Designing a minibinder for an ESAT-6-like protein

A tryptophan sits in a loop between the helices of an ESAT-6-like protein from Actinomycetes, offering a broad aromatic surface to a binder. The rest of this target site is mostly helical, mixing nonpolar side chains with glutamates, threonines and glutamines.

Target sequence: MRYEVDSVEVTQTAVRMRATIAAVEAEVSSMMGQLTALQSSWSGAASSAFAALAQEWKATQTQVETNLTNITEALDQVASEYASVEDLAVQTFSGS

Starting binder, 63 residues: SKEEIRRYYQRVSDDEERDDGSDDDIENAITLLAAVIILLRDGDIDLARRALRLARRLIRRAQ

Backbone model:
């Protein structure tokens, strides 16, 4: 069991998570464009399902970006708090 | 639910491996992308990536 959190590792984990989700978002957006280009041959039911998907995707992109921002800020706060506690511990024991 | 999504994914994946079900490729791709949306919101990135890759293969086959 680790007794401390590596603030660099926490920051790097947040960066990797953001990059992974951005790649997924980019691929979904690319496929939505490909589907849009094929849409002229679709039935009315398929077109309606795609319109609903496109609307839900817009909402999801916004929600995911907000969640990533919140997670990144929370991770930065945790890293900062651990750094402050570590500094206090060093001051306390090395100053005595 | 995630269990329903996993079962659907498996059925479409099995059909694709057998080179079967191609008349439904666009509908299945749309459904898989809807599943990706749900999975991203739930944080199941691994299954979301698998569903996304299958959707891409179906779209390529439909072209």

The binder meets the target mainly through its second and third helices. All structures and effects on binding here are a prediction model's presumably sensible guesses, and none is measured. Each variant makes substitutions in the incumbent, the best binder so far, and they carry forward only if the variant replaces it.

Variant 1. Binder Ile26, in helix 2, rests on target Leu35 and Trp42, while binder Leu52, in helix 3, covers target Val24, Glu27, Val28 and Met31. What do I26F and L52W do together?

Prediction: The effect is strongly negative, and no reliable binding arrangement emerges. The rings may be too bulky, though this pair cannot show which is responsible.

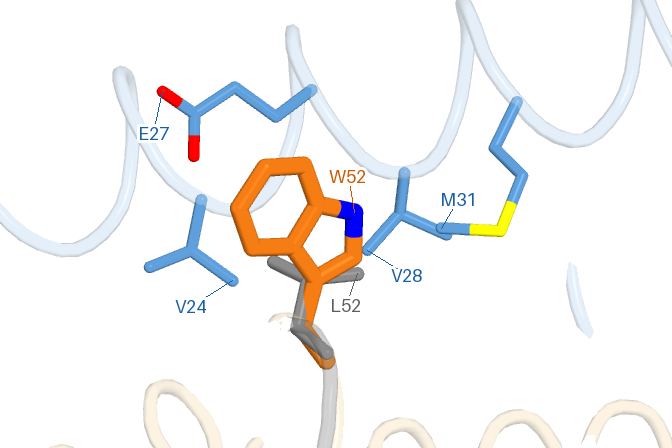
L52W, with the old side chain gray, the new one orange, and target Val24, Glu27, Val28 and Met31 blue. Dashes in these pictures mark polar contacts in a single prediction; the text follows the consensus of the predictions, so the two can differ.

Variant 2. Binder Ile30, in helix 2, nestles against target Trp42, Ala49 and Phe50. How does I30K fare?

Prediction: It underperforms badly in silico, leaving the binder's placement uncertain. Burying a charged amine in this aromatic patch probably costs too much.

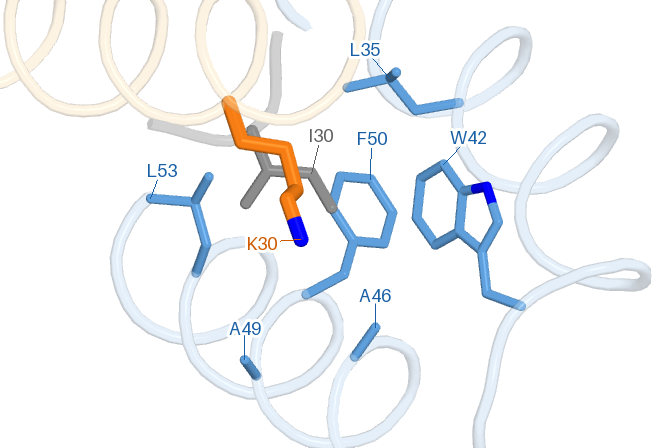
I30K beside target Trp42, Ala49 and Phe50.

Variant 3. Farther along helix 2, binder Leu40 touches target Val24 and Trp57. What follows from L40T?

Prediction: The substitution is expected to hurt, and the complex is no longer modelled with confidence. Threonine, shorter and partly polar, likely covers these hydrophobic partners less well.

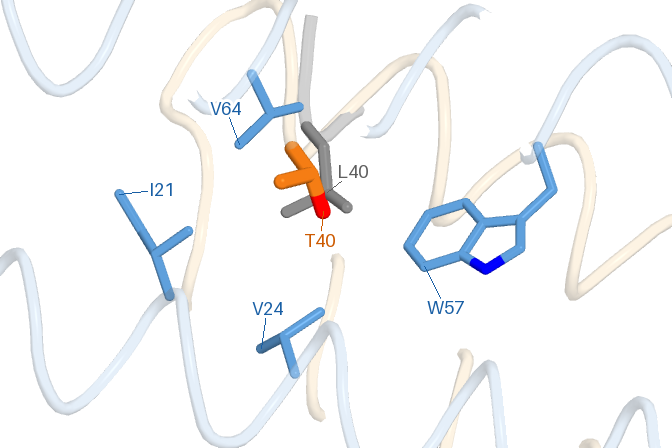
L40T among target Ile21, Val24, Trp57 and Val64.

Variant 4. Binder Leu33, in helix 2, lies against target Met31 and Leu53. What is the effect of L33H?

Prediction: It is predicted to be very harmful, with no dependable docking. A rigid, polar ring may fit poorly between these nonpolar side chains.

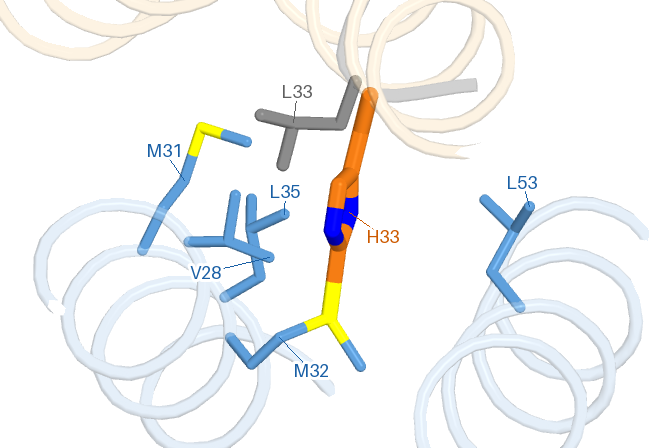
L33H near target Val28, Met31 and Leu53.

Variant 5. Binder Leu33 and Leu52 both reach target Met31, from different helices. What happens with L33S plus L52V?

Prediction: The pair appears harmless in silico but offers no advantage, so the incumbent stays. Binder Ser33 keeps target Met31 but loses Leu53, and binder Val52 loses target Val24. Binder Ile30 slips off target Ala49 and Phe50. The salt bridge to target Glu27 passes from binder Arg56 to Arg53, while Arg56 hydrogen-bonds to target Gln34. The new polar contacts may offset the thinner packing.

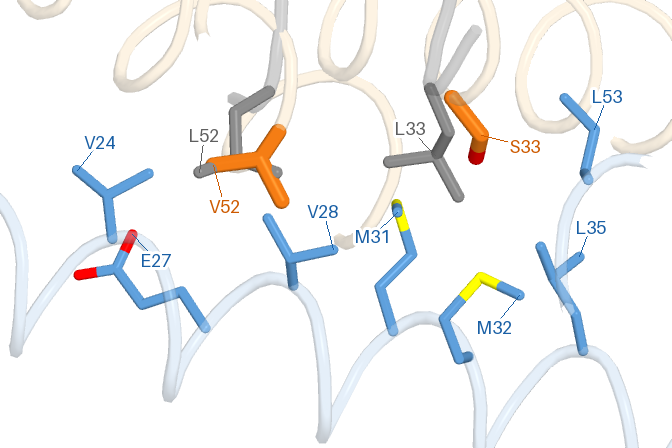
L33S and L52V with target Val24, Glu27, Met31 and Leu53.

Variant 6. In helix 2, binder Ile37 contacts target Leu53, Glu56, Trp57 and Thr60. Binder Arg41 forms a salt bridge with target Glu56 and hydrogen bonds with Thr60 and Gln63. How do I37W and R41Q perform?

Prediction: Their joint effect is negative, and the binder finds no convincing position. Tryptophan may crowd the target helix, and neutral glutamine cannot make a salt bridge. Either could matter.

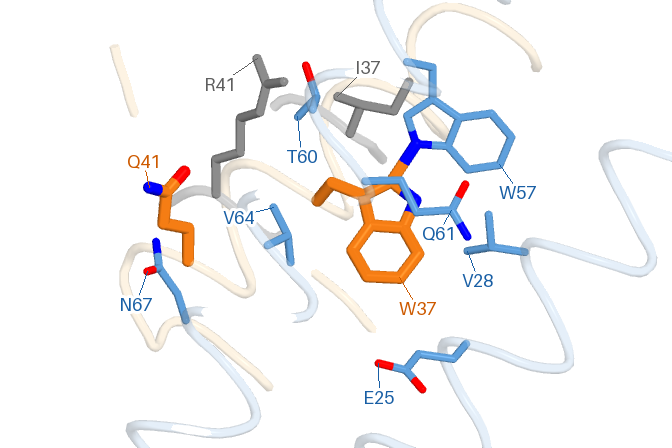
I37W and R41Q near target Trp57, Thr60 and Val64.

Variant 7. The same binder residues, Ile37 and Arg41, share target Glu56 and Thr60 as partners. What about I37F with R41H?

Prediction: This variant underperforms in silico, and its contacts are too uncertain to read. Added bulk at 37, the loss of arginine's reach and charge, or both could be responsible.

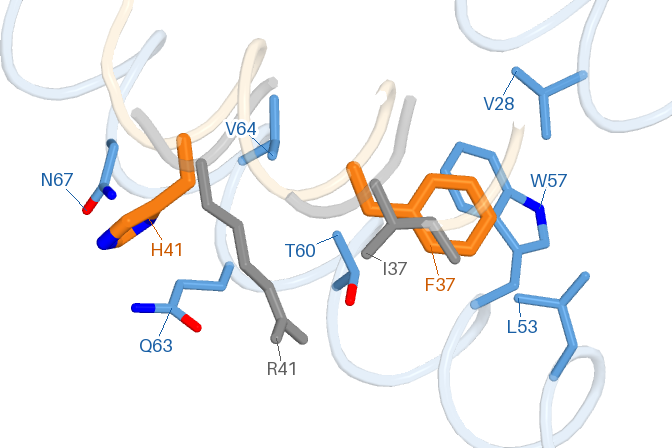
I37F and R41H beside target Leu53, Trp57, Thr60 and Gln63.

Variant 8. Binder Ile37 faces the target helix from Leu53 to Thr60. What does I37A do alone?

Prediction: The effect is strongly positive, and this variant becomes the incumbent. Binder Ala37 keeps target Trp57 and Thr60 while giving up Leu53 and Glu56, and binder Ile30 now reaches target Leu53. Alanine favors helices, and its small side chain plausibly lets the two surfaces settle together more comfortably.

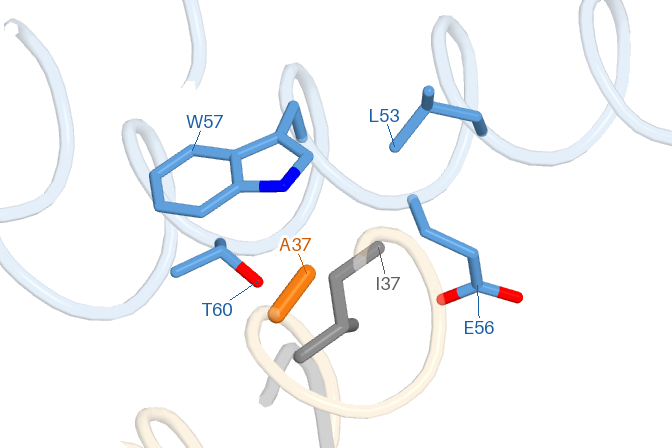
I37A facing target Leu53, Glu56, Trp57 and Thr60.

Variant 9. In helix 3 of the new incumbent, Ile59 leans on target Met31 and Leu35. What comes of I59K?

Prediction: It is expected to hurt greatly. The binder shifts, and its Lys59 touches target Leu68 and hydrogen-bonds to Thr69. Binder Leu52 loses target Met31, and binder Gln63 loses target Leu38. The original hydrophobic patch probably cannot accommodate the charge.

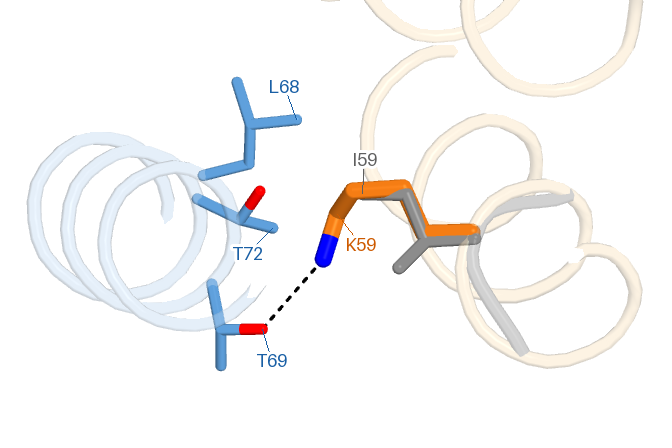
I59K near target Leu68, Thr69 and Thr72, with the old binder laid onto the new pose.

Variant 10. Binder Arg56, in helix 3, makes a salt bridge with target Glu27 and lies against Met31. How does R56F compare?

Prediction: It underperforms the incumbent in silico. Binder Phe56 retains target Met31 but cannot pair with the glutamate. Binder Arg49 gains target Thr20, and binder Gln63 hydrogen-bonds to target Gln34, apparently too little to repay the lost salt bridge.

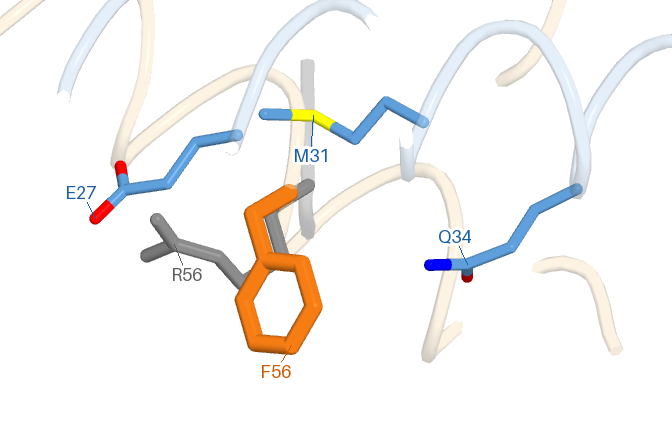
R56F beside target Glu27, Met31 and Gln34.

Variant 11. Binder Ala37 touches target Trp57 and Thr60, and binder Arg41 engages target Glu56, Thr60 and Gln63. What results from A37H with R41G?

Prediction: The combination is predicted to be very harmful, and no trustworthy complex forms. Histidine may overfill the space, while glycine removes the salt bridge and tends to loosen helices. Their shares cannot be separated.

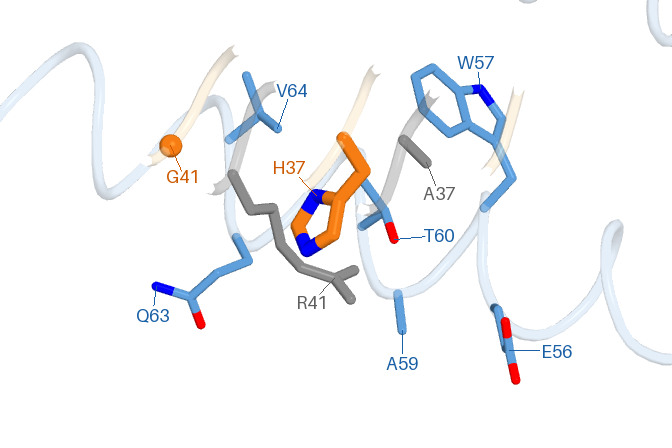
A37H and R41G opposite target Glu56, Trp57, Thr60 and Gln63.

Variant 12. With binder Ala37 against target Trp57 and Thr60, what does A37Y do by itself?

Prediction: The effect is large and negative. The binder cannot be placed reliably even with its Arg41 intact, which suggests that position 37 lacks room for a ring.

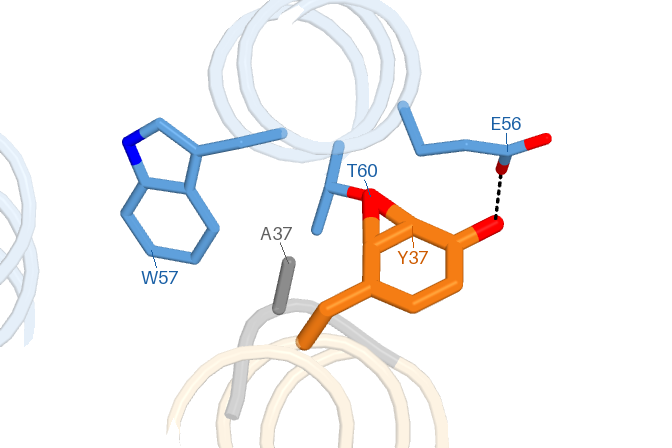
A37Y next to target Glu56, Trp57 and Thr60.

Variant 13. Binder Asp19 lies in a loop and has no lasting contact with the target. What is expected of D19G?

Prediction: The effect is about neutral, and the incumbent is kept. Glycine makes no persistent contact either, presumably because this position lies outside the interface.

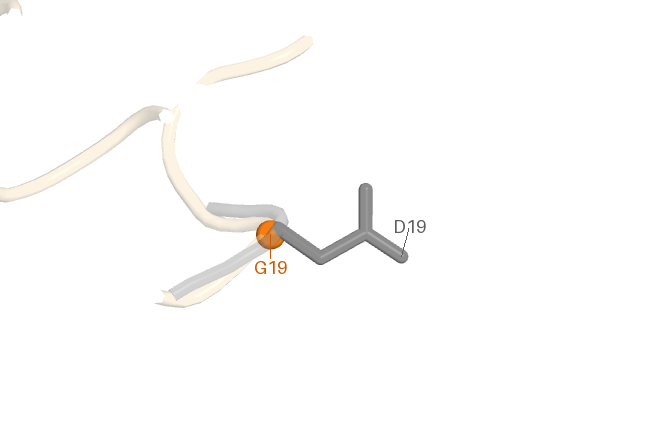
D19G, with no target residue near enough to draw.

Variant 14. Binder Ile30 now touches target Trp42, Ala46, Ala49, Phe50 and Leu53, while binder Arg41 pairs with target Glu56. How do I30V and R41Y fare?

Prediction: Together they are expected to hurt severely, leaving the binding geometry unresolved. Valine may underfill the hydrophobic patch, and tyrosine lacks arginine's charge, but neither is tested alone.

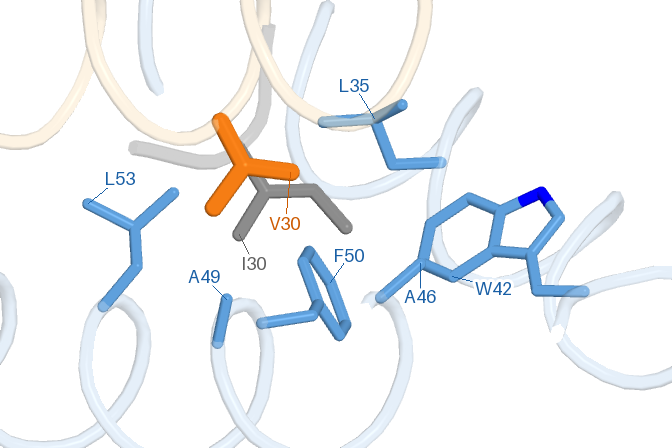
I30V among target Trp42, Ala46, Ala49, Phe50 and Leu53.

Variant 15. Binder Ala34 only grazes target Leu53, which is also part of the patch under binder Ile30. What happens when I30K comes with A34I?

Prediction: The variant underperforms by a wide margin in silico, with no credible fit. I30K alone is already very harmful in the modelled starting design, so buried charge is a likely cause. The part played by A34I is unknown.

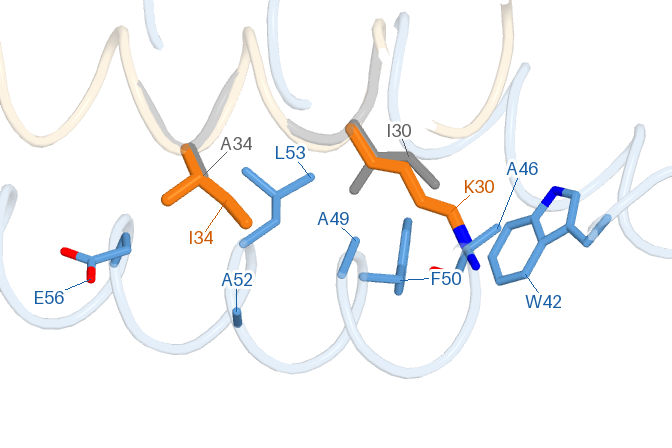
I30K and A34I laid onto the earlier design's pose, near target Trp42, Phe50 and Leu53.

Variant 16. In helix 3 of the incumbent, Ile45 just brushes target Thr20, and binder Ala51 has no regular target partner. What do I45L and A51L do?

Prediction: They are expected to help, and both enter the incumbent. Binder Leu45 settles against target Thr20 and Ile21, while binder Leu51 still has no stable partner on the target. Binder Glu27 gains target Ala46, and binder Arg56 loses target Met31. Leucine may fit better at 45 or support the binder's own fold at 51, so the credit belongs to the pair.

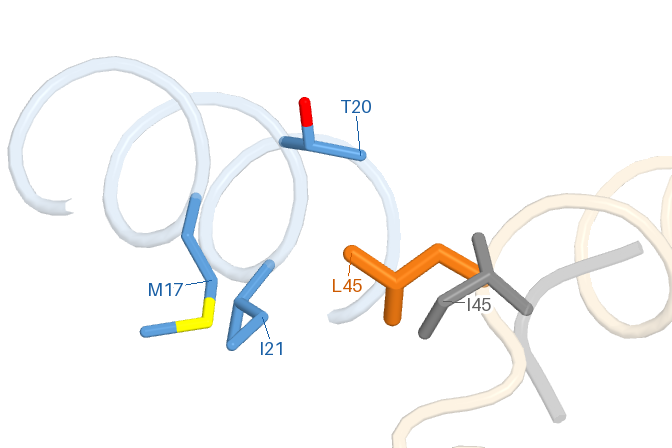
I45L beside target Met17, Thr20 and Ile21.

Variant 17. Binder Leu52 now rests on target Val24, Glu27 and Met31. What does L52W do alone?

Prediction: It is predicted to be very harmful. Tryptophan keeps the same partners, binder Leu33 gains target Val28, and binder Ile30 loses target Ala46. These modest changes do not explain so large a drop, though strain from the bigger ring is possible.

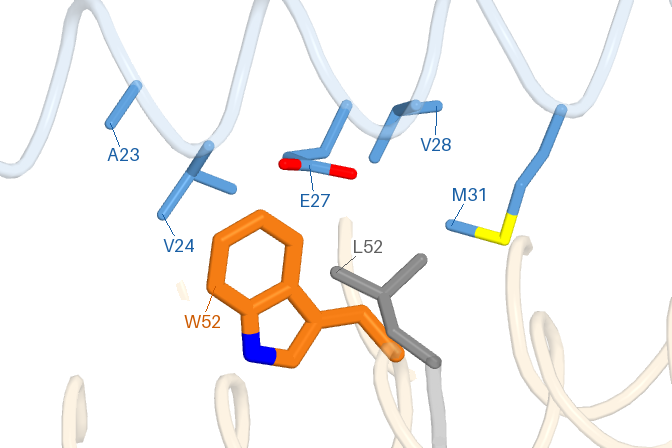
L52W against target Val24, Glu27, Val28 and Met31.

The best design overall carries I37A, I45L and A51L. It far outperforms the starting binder in silico, and its interface is modelled with confidence.

Final sequence: SKEEIRRYYQRVSDDEERDDGSDDDIENAITLLAAVAILLRDGDLDLARRLLRLARRLIRRAQ

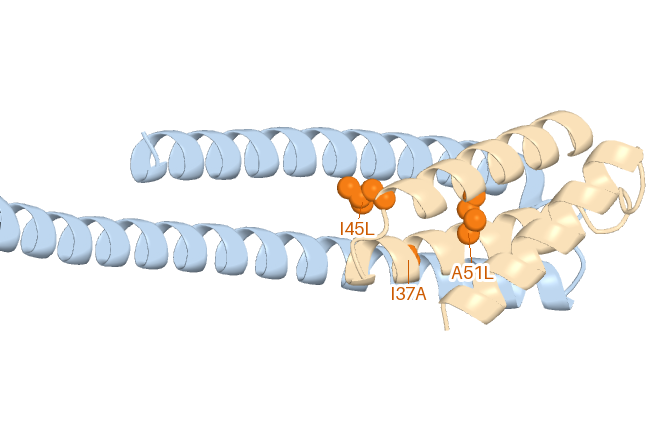
The whole final complex, with the target pale blue, the binder pale orange and the side chains that differ from the start as orange spheres.

Against this target, the predictions favor an aliphatic face on binder helix 2. Its Ile26 and Ile30 meet the patch around target Trp42, and its Leu40 covers target Val24 and Trp57. Between them, binder position 37 does best with a small side chain, alanine, against target Trp57 and Thr60. On helix 3, they favor medium-sized hydrophobic residues: binder Leu52 and Ile59 around target Met31, and binder Leu45, introduced together with Leu51, on target Thr20 and Ile21.

Beside this face, the predictions favor arginines opposite the target's glutamates, with binder Arg56 at target Glu27 and binder Arg41 at target Glu56, although Arg41 is never changed alone. Smaller residues at binder positions 33 and 52 are tolerated together. The choices to avoid in the binder are lysine at 30 or 59, rings at 37, histidine at 33, threonine at 40, tryptophan at 52 and phenylalanine at 56.